# Designing a nanobody against ZapA

The target is the cell division protein ZapA from Tateyamaria.

Target sequence: MTVTVGTVAQNPLLEGHVQRLLQELDALPQQEKTSAALAITAGLLEYAAYEMAQSDEARQVARLILLAADMERTAEDLRGEATRADQH

Starting nanobody, numbered sequentially along the chain: QVQLVESGGGLVQAGGSLRLSCAASGSVSSIDIMGWYRQAPGKERELVAAIIVNNGSGYYADSVKGRFTISRDNAKNTVYLQMNSLKPEDTAVYYCAAVVLQPFKKYWGQGTQVTVSS

Backbone model:
Amino acid sequence: MTVTVGTVAQNPLLEGHVQRLLQELDALPQQEKTSAALAITAGLLEYAAYEMAQSDEARQVARLILLAADMERTAEDLRGEATRADQH
Amino acid sequence: QVQLVESGGGLVQAGGSLRLSCAASGSVSSIDIMGWYRQAPGKERELVAAIIVNNGSGYYADSVKGRFTISRDNAKNTVYLQMNSLKPEDTAVYYCAAVVLQPFKKYWGQGTQVTVSS
Repeated sequence: MTVTVGTVAQNPLLEGHVQRLLQELDALPQQEKTSAALAITAGLLEYAAYEMAQSDEARQVARLILLAADMERTAEDLRGEATRADQH
Repeated sequence: QVQLVESGGGLVQAGGSLRLSCAASGSVSSIDIMGWYRQAPGKERELVAAIIVNNGSGYYADSVKGRFTISRDNAKNTVYLQMNSLKPEDTAVYYCAAVVLQPFKKYWGQGTQVTVSS
């Protein structure tokens, strides 16, 4: 599956890195793909929130930080479920 | 490496106030975001407040807006959560967290119990 992210499509270096990231995610075991993708996305949201806070256009910073926290929690829960399933 | 130590938890009556502290040590100059999370019995952990270290701006969950204030003492690398007008539903273990963006890493404290009695 090929995914093109809008603004990244105008930056070939970033587009290349996104495609490499997606390839590495696809190489993970099926049970790990979603949790890994969510954890990476949470980190990018925190990065975006930090950058947004620098620019006085900070109205949405709390929303991004809260969304990142929800994604990280979901990723942690999925990893815990996979660990329990392996033990049985 | 970053170590976080919370303090200031305890038992308080509804309507009362508490102030939590989180002292950071280690590679503290690399910390970009600090925040407070909480987890009540039987519930998932939730973000309460976050502060952007280099400009001091604070951001809050809707459930605590107007009652809680996050702040930071840059000289001591310590973050505070002032909790006013406390309600029984604020009862939880409160965790401090710190985010370093490059390289991306998140650090957690061990938590401090806050109990609000009715």

All structures and binding outcomes here are computed, not measured.

## The loops around target Y50

Would the I52G and L101A design bind more weakly than the starting baseline, or more strongly? Prediction: far more weakly. In the baseline, I52 in CDR2 rests on target Y50 and A53, and L101 in CDR3 on target Y47 and Y50. Trimming both leaves no reliable pose, probably because these tyrosines need hydrophobic cover.

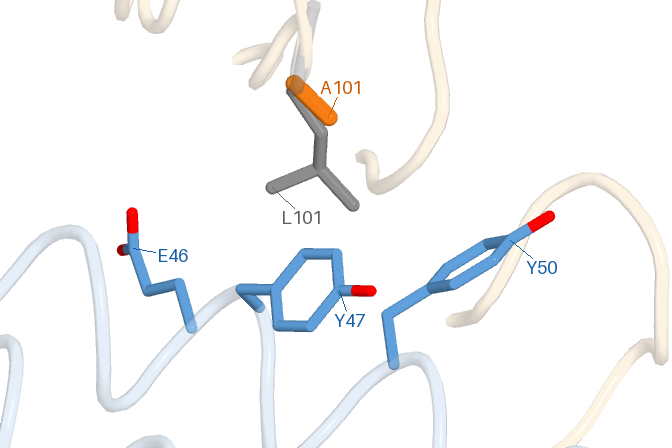
L101A overlaid on the baseline's pose near target E46, Y47 and Y50, with the old side chain gray, the new one orange and target residues blue. These views use one predicted model apiece and draw its polar contacts as dashes; the description keeps to bonds found in a majority of the models.

Does I33E gain or lose affinity? Prediction: it gains, and becomes the baseline. This CDR1 residue trades packing against target E46 and Y50 for contact with target I65, while binder V99 reaches target E46. The new glutamate also sits near that residue's like charge, so the contacts don't readily explain the gain.

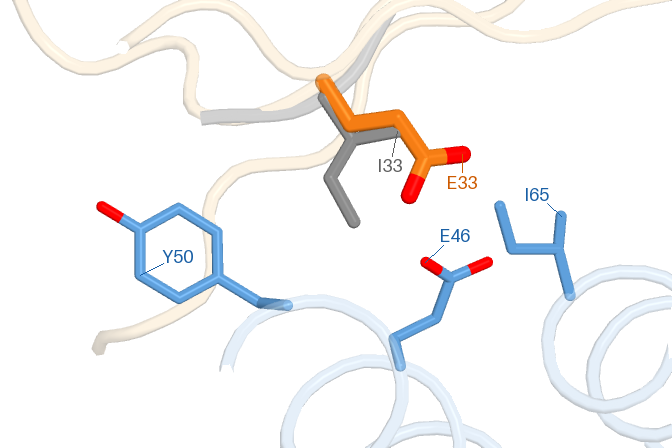
I33E with target E46, Y50 and I65.

Are D32N and E33M likely to reinforce the interaction? Prediction: no, it stays about the same, and the baseline stands. N32 lies against target Y50 as the aspartate did. M33 removes the like charge and packs against target E46 and Y50, but contacts with target A42 and A62 disappear elsewhere.

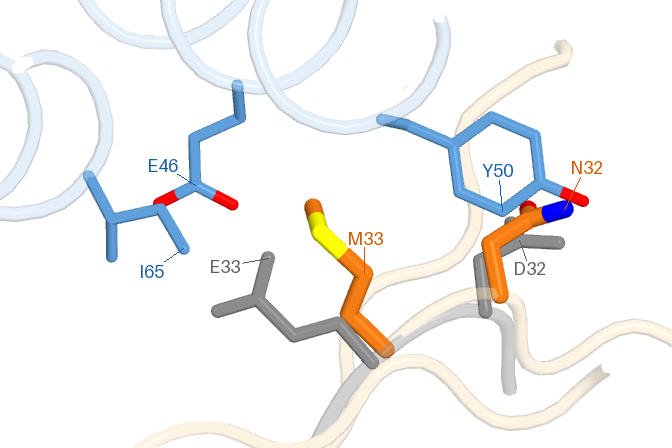
E33M and D32N with target E46, Y50 and I65.

## CDR2 and CDR3 at target A53 and E46

Would N55I with V99R bind more weakly or more strongly? Prediction: more strongly, and both edits carry forward. In CDR2, I55 replaces a hydrogen bond to the backbone of target A53 with packing against A53 and Q54. In CDR3, R99 keeps the valine's contact with target E46 and adds a salt bridge. Pairing with that acid plausibly helps, though either edit could be responsible.

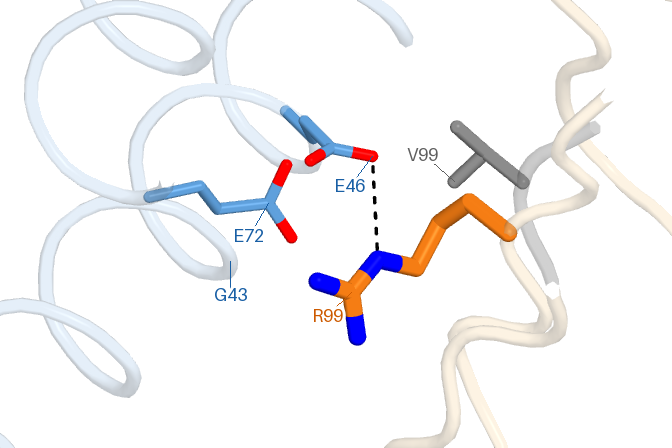
V99R with target G43, E46 and E72.

Do I52P and N54E cost affinity or add it? Prediction: they cost a great deal, and no convincing pose emerges. The baseline's I52 covers target Y50 and A53, while its N54 hydrogen-bonds to target Y50 and Q54. Proline may distort CDR2, and glutamate cannot donate hydrogen bonds as asparagine does.

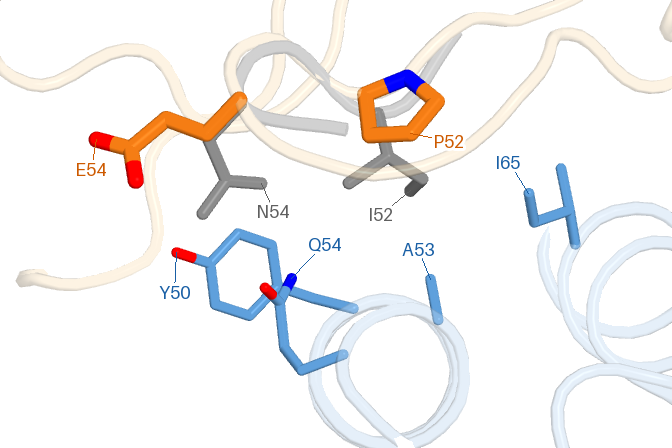
I52P and N54E overlaid on the baseline's pose near target Y50, A53, Q54 and I65.

Should I55G and F104M strengthen the interaction? Prediction: no, they weaken it. G55 only grazes target A53, and neighboring binder N54 loses its hold on target Y50. In CDR3, M104 keeps the phenylalanine's contact with target G43 and adds L44. The lost CDR2 contacts are a plausible cause, but the edits aren't separated.

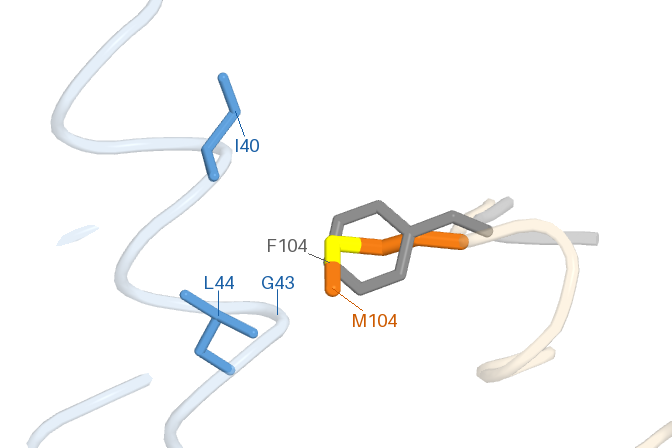
F104M with target I40, G43 and L44.

## CDR3 along target G43 and E46

Would F104Y alone make binding weaker or stronger? Prediction: much weaker, with no dependable pose. Binder F104 lies against target G43, where the absence of a side chain lets a ring approach the helix closely. Tyrosine adds only a hydroxyl, which may lack room or a hydrogen-bonding partner there.

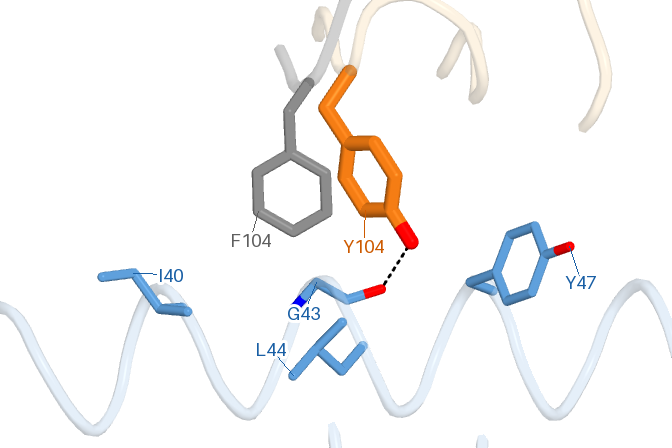
F104Y with target I40, G43, L44 and Y47.

Does affinity rise or fall with R99N and K106Y? Prediction: it falls sharply. Both original CDR3 residues form salt bridges with target E46, and both replacements are neutral. The design has no reliable pose, which suggests that positive charge matters beside this acid.

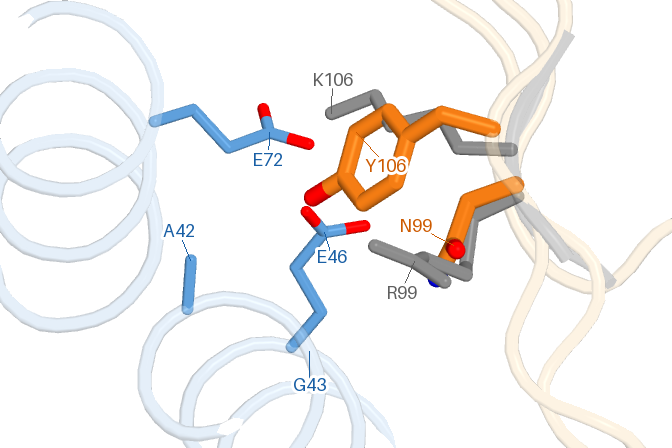
K106Y and R99N overlaid on the baseline's pose near target A42, G43, E46 and E72.

Are I55N and R99T likely to reinforce binding? Prediction: no, they badly undermine it. N55 gives up packing on target A53 and Q54 and regains its hydrogen bond to the A53 backbone. T99 loses the salt bridge and hardly reaches target E46. This again fits a role for arginine, although the two edits share the result.

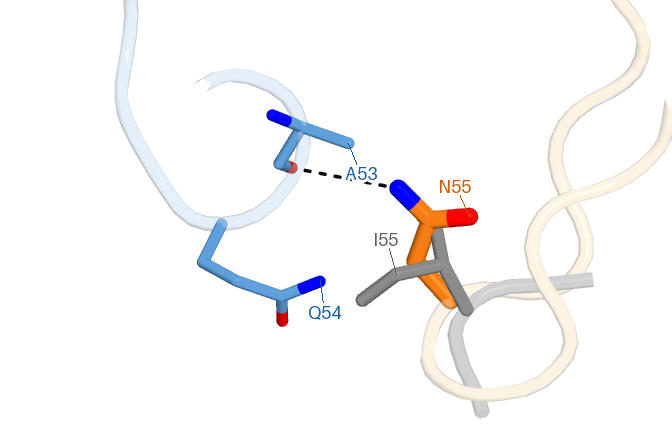
I55N with target A53 and Q54.

Would the A50S and F104Y design bind less tightly or more tightly? Prediction: far less tightly, without a credible pose. Serine puts a polar group where A50 in CDR2 meets target I65, and tyrosine again replaces the ring on target G43. F104Y is already damaging alone, so this says little about serine.

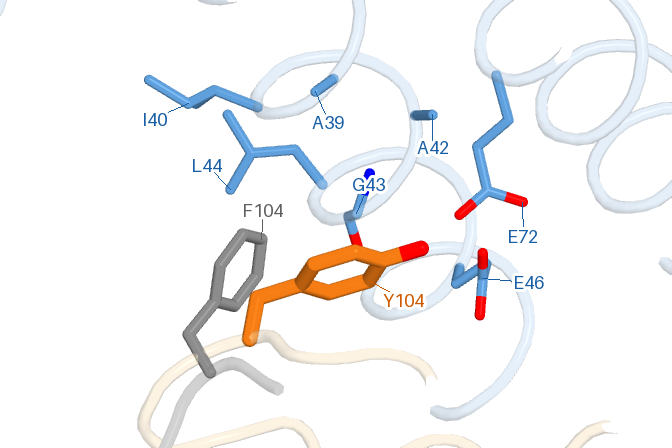
F104Y overlaid on the baseline's pose near target residues including I40, G43, L44 and E46.

Do L101Y and F104L gain or lose affinity? Prediction: they lose heavily, and no pose is trustworthy. The binder gets a larger, more polar group where leucine meets target Y47 and Y50, and a branched chain in place of the flat ring on target G43. Either could spoil the fit.

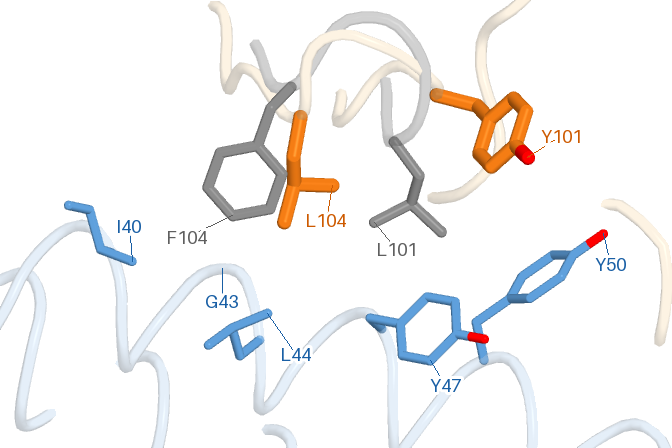
L101Y and F104L overlaid on the baseline's pose near target G43, L44, Y47 and Y50.

## CDR1 and its neighboring loops

Is I55M likely to reinforce the interaction? Prediction: no, it changes little, and I55 stays. Methionine touches target A53 and Q54 just as isoleucine does, so this spot seems to accept either hydrophobic shape.

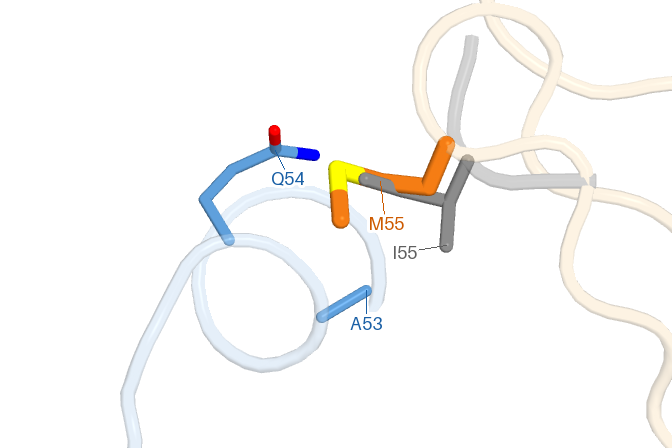
I55M with target A53 and Q54.

Would E33H with F104Y bind more weakly or more strongly? Prediction: far more weakly. H33 keeps contact with target E46 without the like charge, but binder R99 stops packing there. Y104 leaves target G43 and finds no lasting contact, consistent with the harm F104Y does alone.

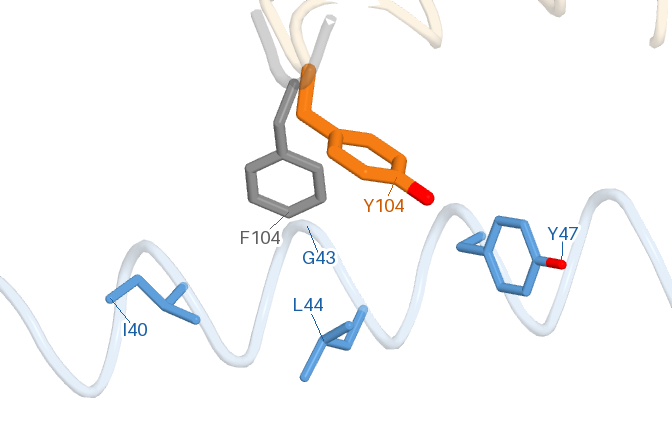
F104Y with target I40, G43, L44 and Y47.

Do E33I and L101F lower affinity or raise it? Prediction: they raise it, giving a new baseline. The restored I33 removes a negative charge near target E46 and packs against E46 and Y50. F101 extends the leucine's contacts with target Y47 and Y50 to E46, and binder F104 now reaches target L44. An aromatic ring may suit the two tyrosines, though neither edit can take sole credit.

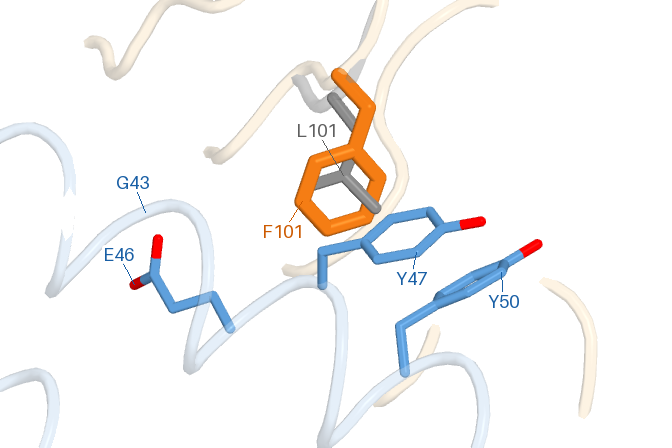
L101F with target G43, E46, Y47 and Y50.

Should I33T and F101I strengthen binding? Prediction: no, they weaken it. T33 loses target E46 and just brushes Y50, while I101 keeps only target Y47. Both side chains are smaller, and thinner cover over target E46 and Y50 probably explains the drop.

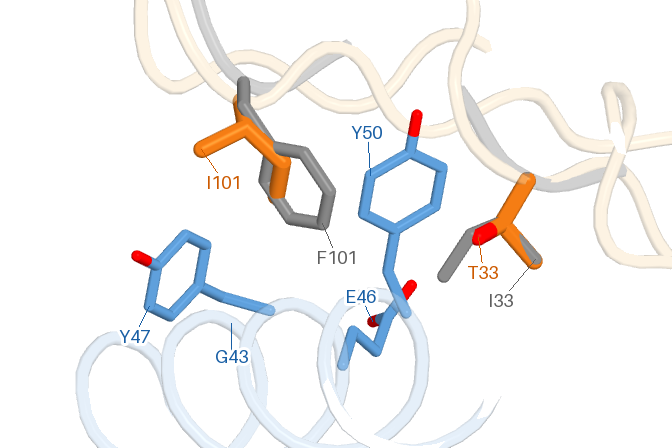
F101I and I33T with target G43, E46, Y47 and Y50.

Would D32L bind more weakly or more strongly? Prediction: probably neither, so the baseline stands. Leucine leans on target Y50 as aspartate does. Elsewhere, binder I55 gains contact with target Q54 and W108 with target E72, but binder N54 loses its hydrogen bond to target Y50. The charge at position 32 seems to matter little.

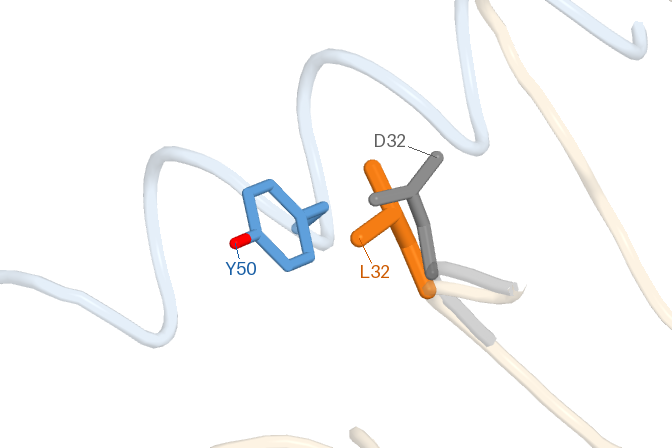
D32L with target Y50.

Do D32Y and Y59K gain or lose affinity? Prediction: they lose a great deal, leaving no reliable pose. Tyrosine adds bulk where binder D32 meets target Y50. Lysine puts a charge where Y59 in CDR2 covers the nonpolar target residues V61, A62 and I65. That mismatch is a likely cause, though crowding at position 32 could contribute.

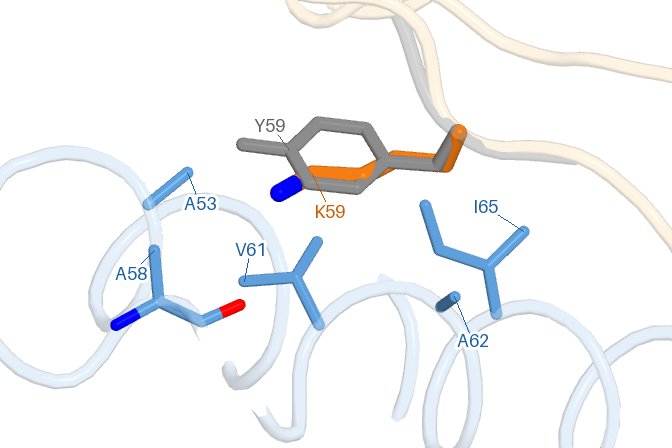
Y59K overlaid on the baseline's pose near target A53, A58, V61, A62 and I65.

## The whole interface

The best design overall carries N55I, V99R and L101F, with position 33 back at isoleucine. It is predicted to bind far better than the start, with moderate confidence in the modelled interface.

Final sequence: QVQLVESGGGLVQAGGSLRLSCAASGSVSSIDIMGWYRQAPGKERELVAAIIVNIGSGYYADSVKGRFTISRDNAKNTVYLQMNSLKPEDTAVYYCAARVFQPFKKYWGQGTQVTVSS

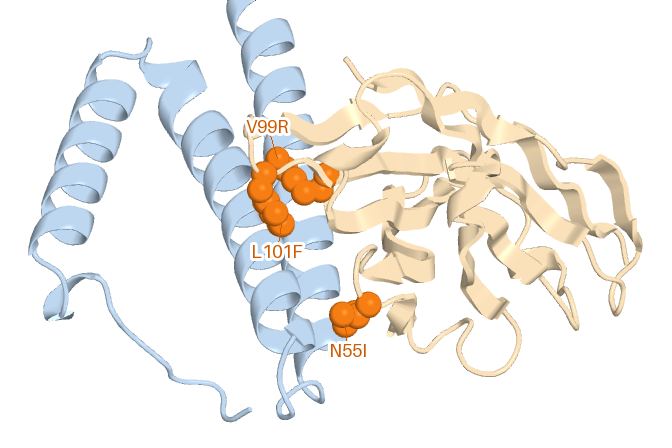
The final complex, with the target pale blue, the binder pale orange and side chains that differ from the start as orange spheres.

The predictions favor hydrophobic cover over target Y47 and Y50, supplied by binder I33, I52 and F101, with N54 hydrogen-bonding to target Y50 and Q54. They also favor positive charge at binder positions 99 and 106, which pair with target E46 and, for K106, E72. Much of this evidence comes from paired edits, so individual contributions remain uncertain.

The clearest single preference is for phenylalanine over tyrosine at binder position 104, against target G43 and L44. Binder position 55 accepts isoleucine or methionine beside target A53, and position 32 tolerates aspartate or leucine. Binder L47, A50 and Y59 cover the nonpolar patch around target I65. The framework salt bridges, from binder E44 to target R73 and binder R45 to target E76, remain but are never tested by an edit.

The designs to avoid, by these predictions, are those that add a hydroxyl at binder position 104, shrink the side chains around the target's tyrosines, neutralize the charges facing target E46, or replace the CDR2 contacts with glycine, proline or charged residues.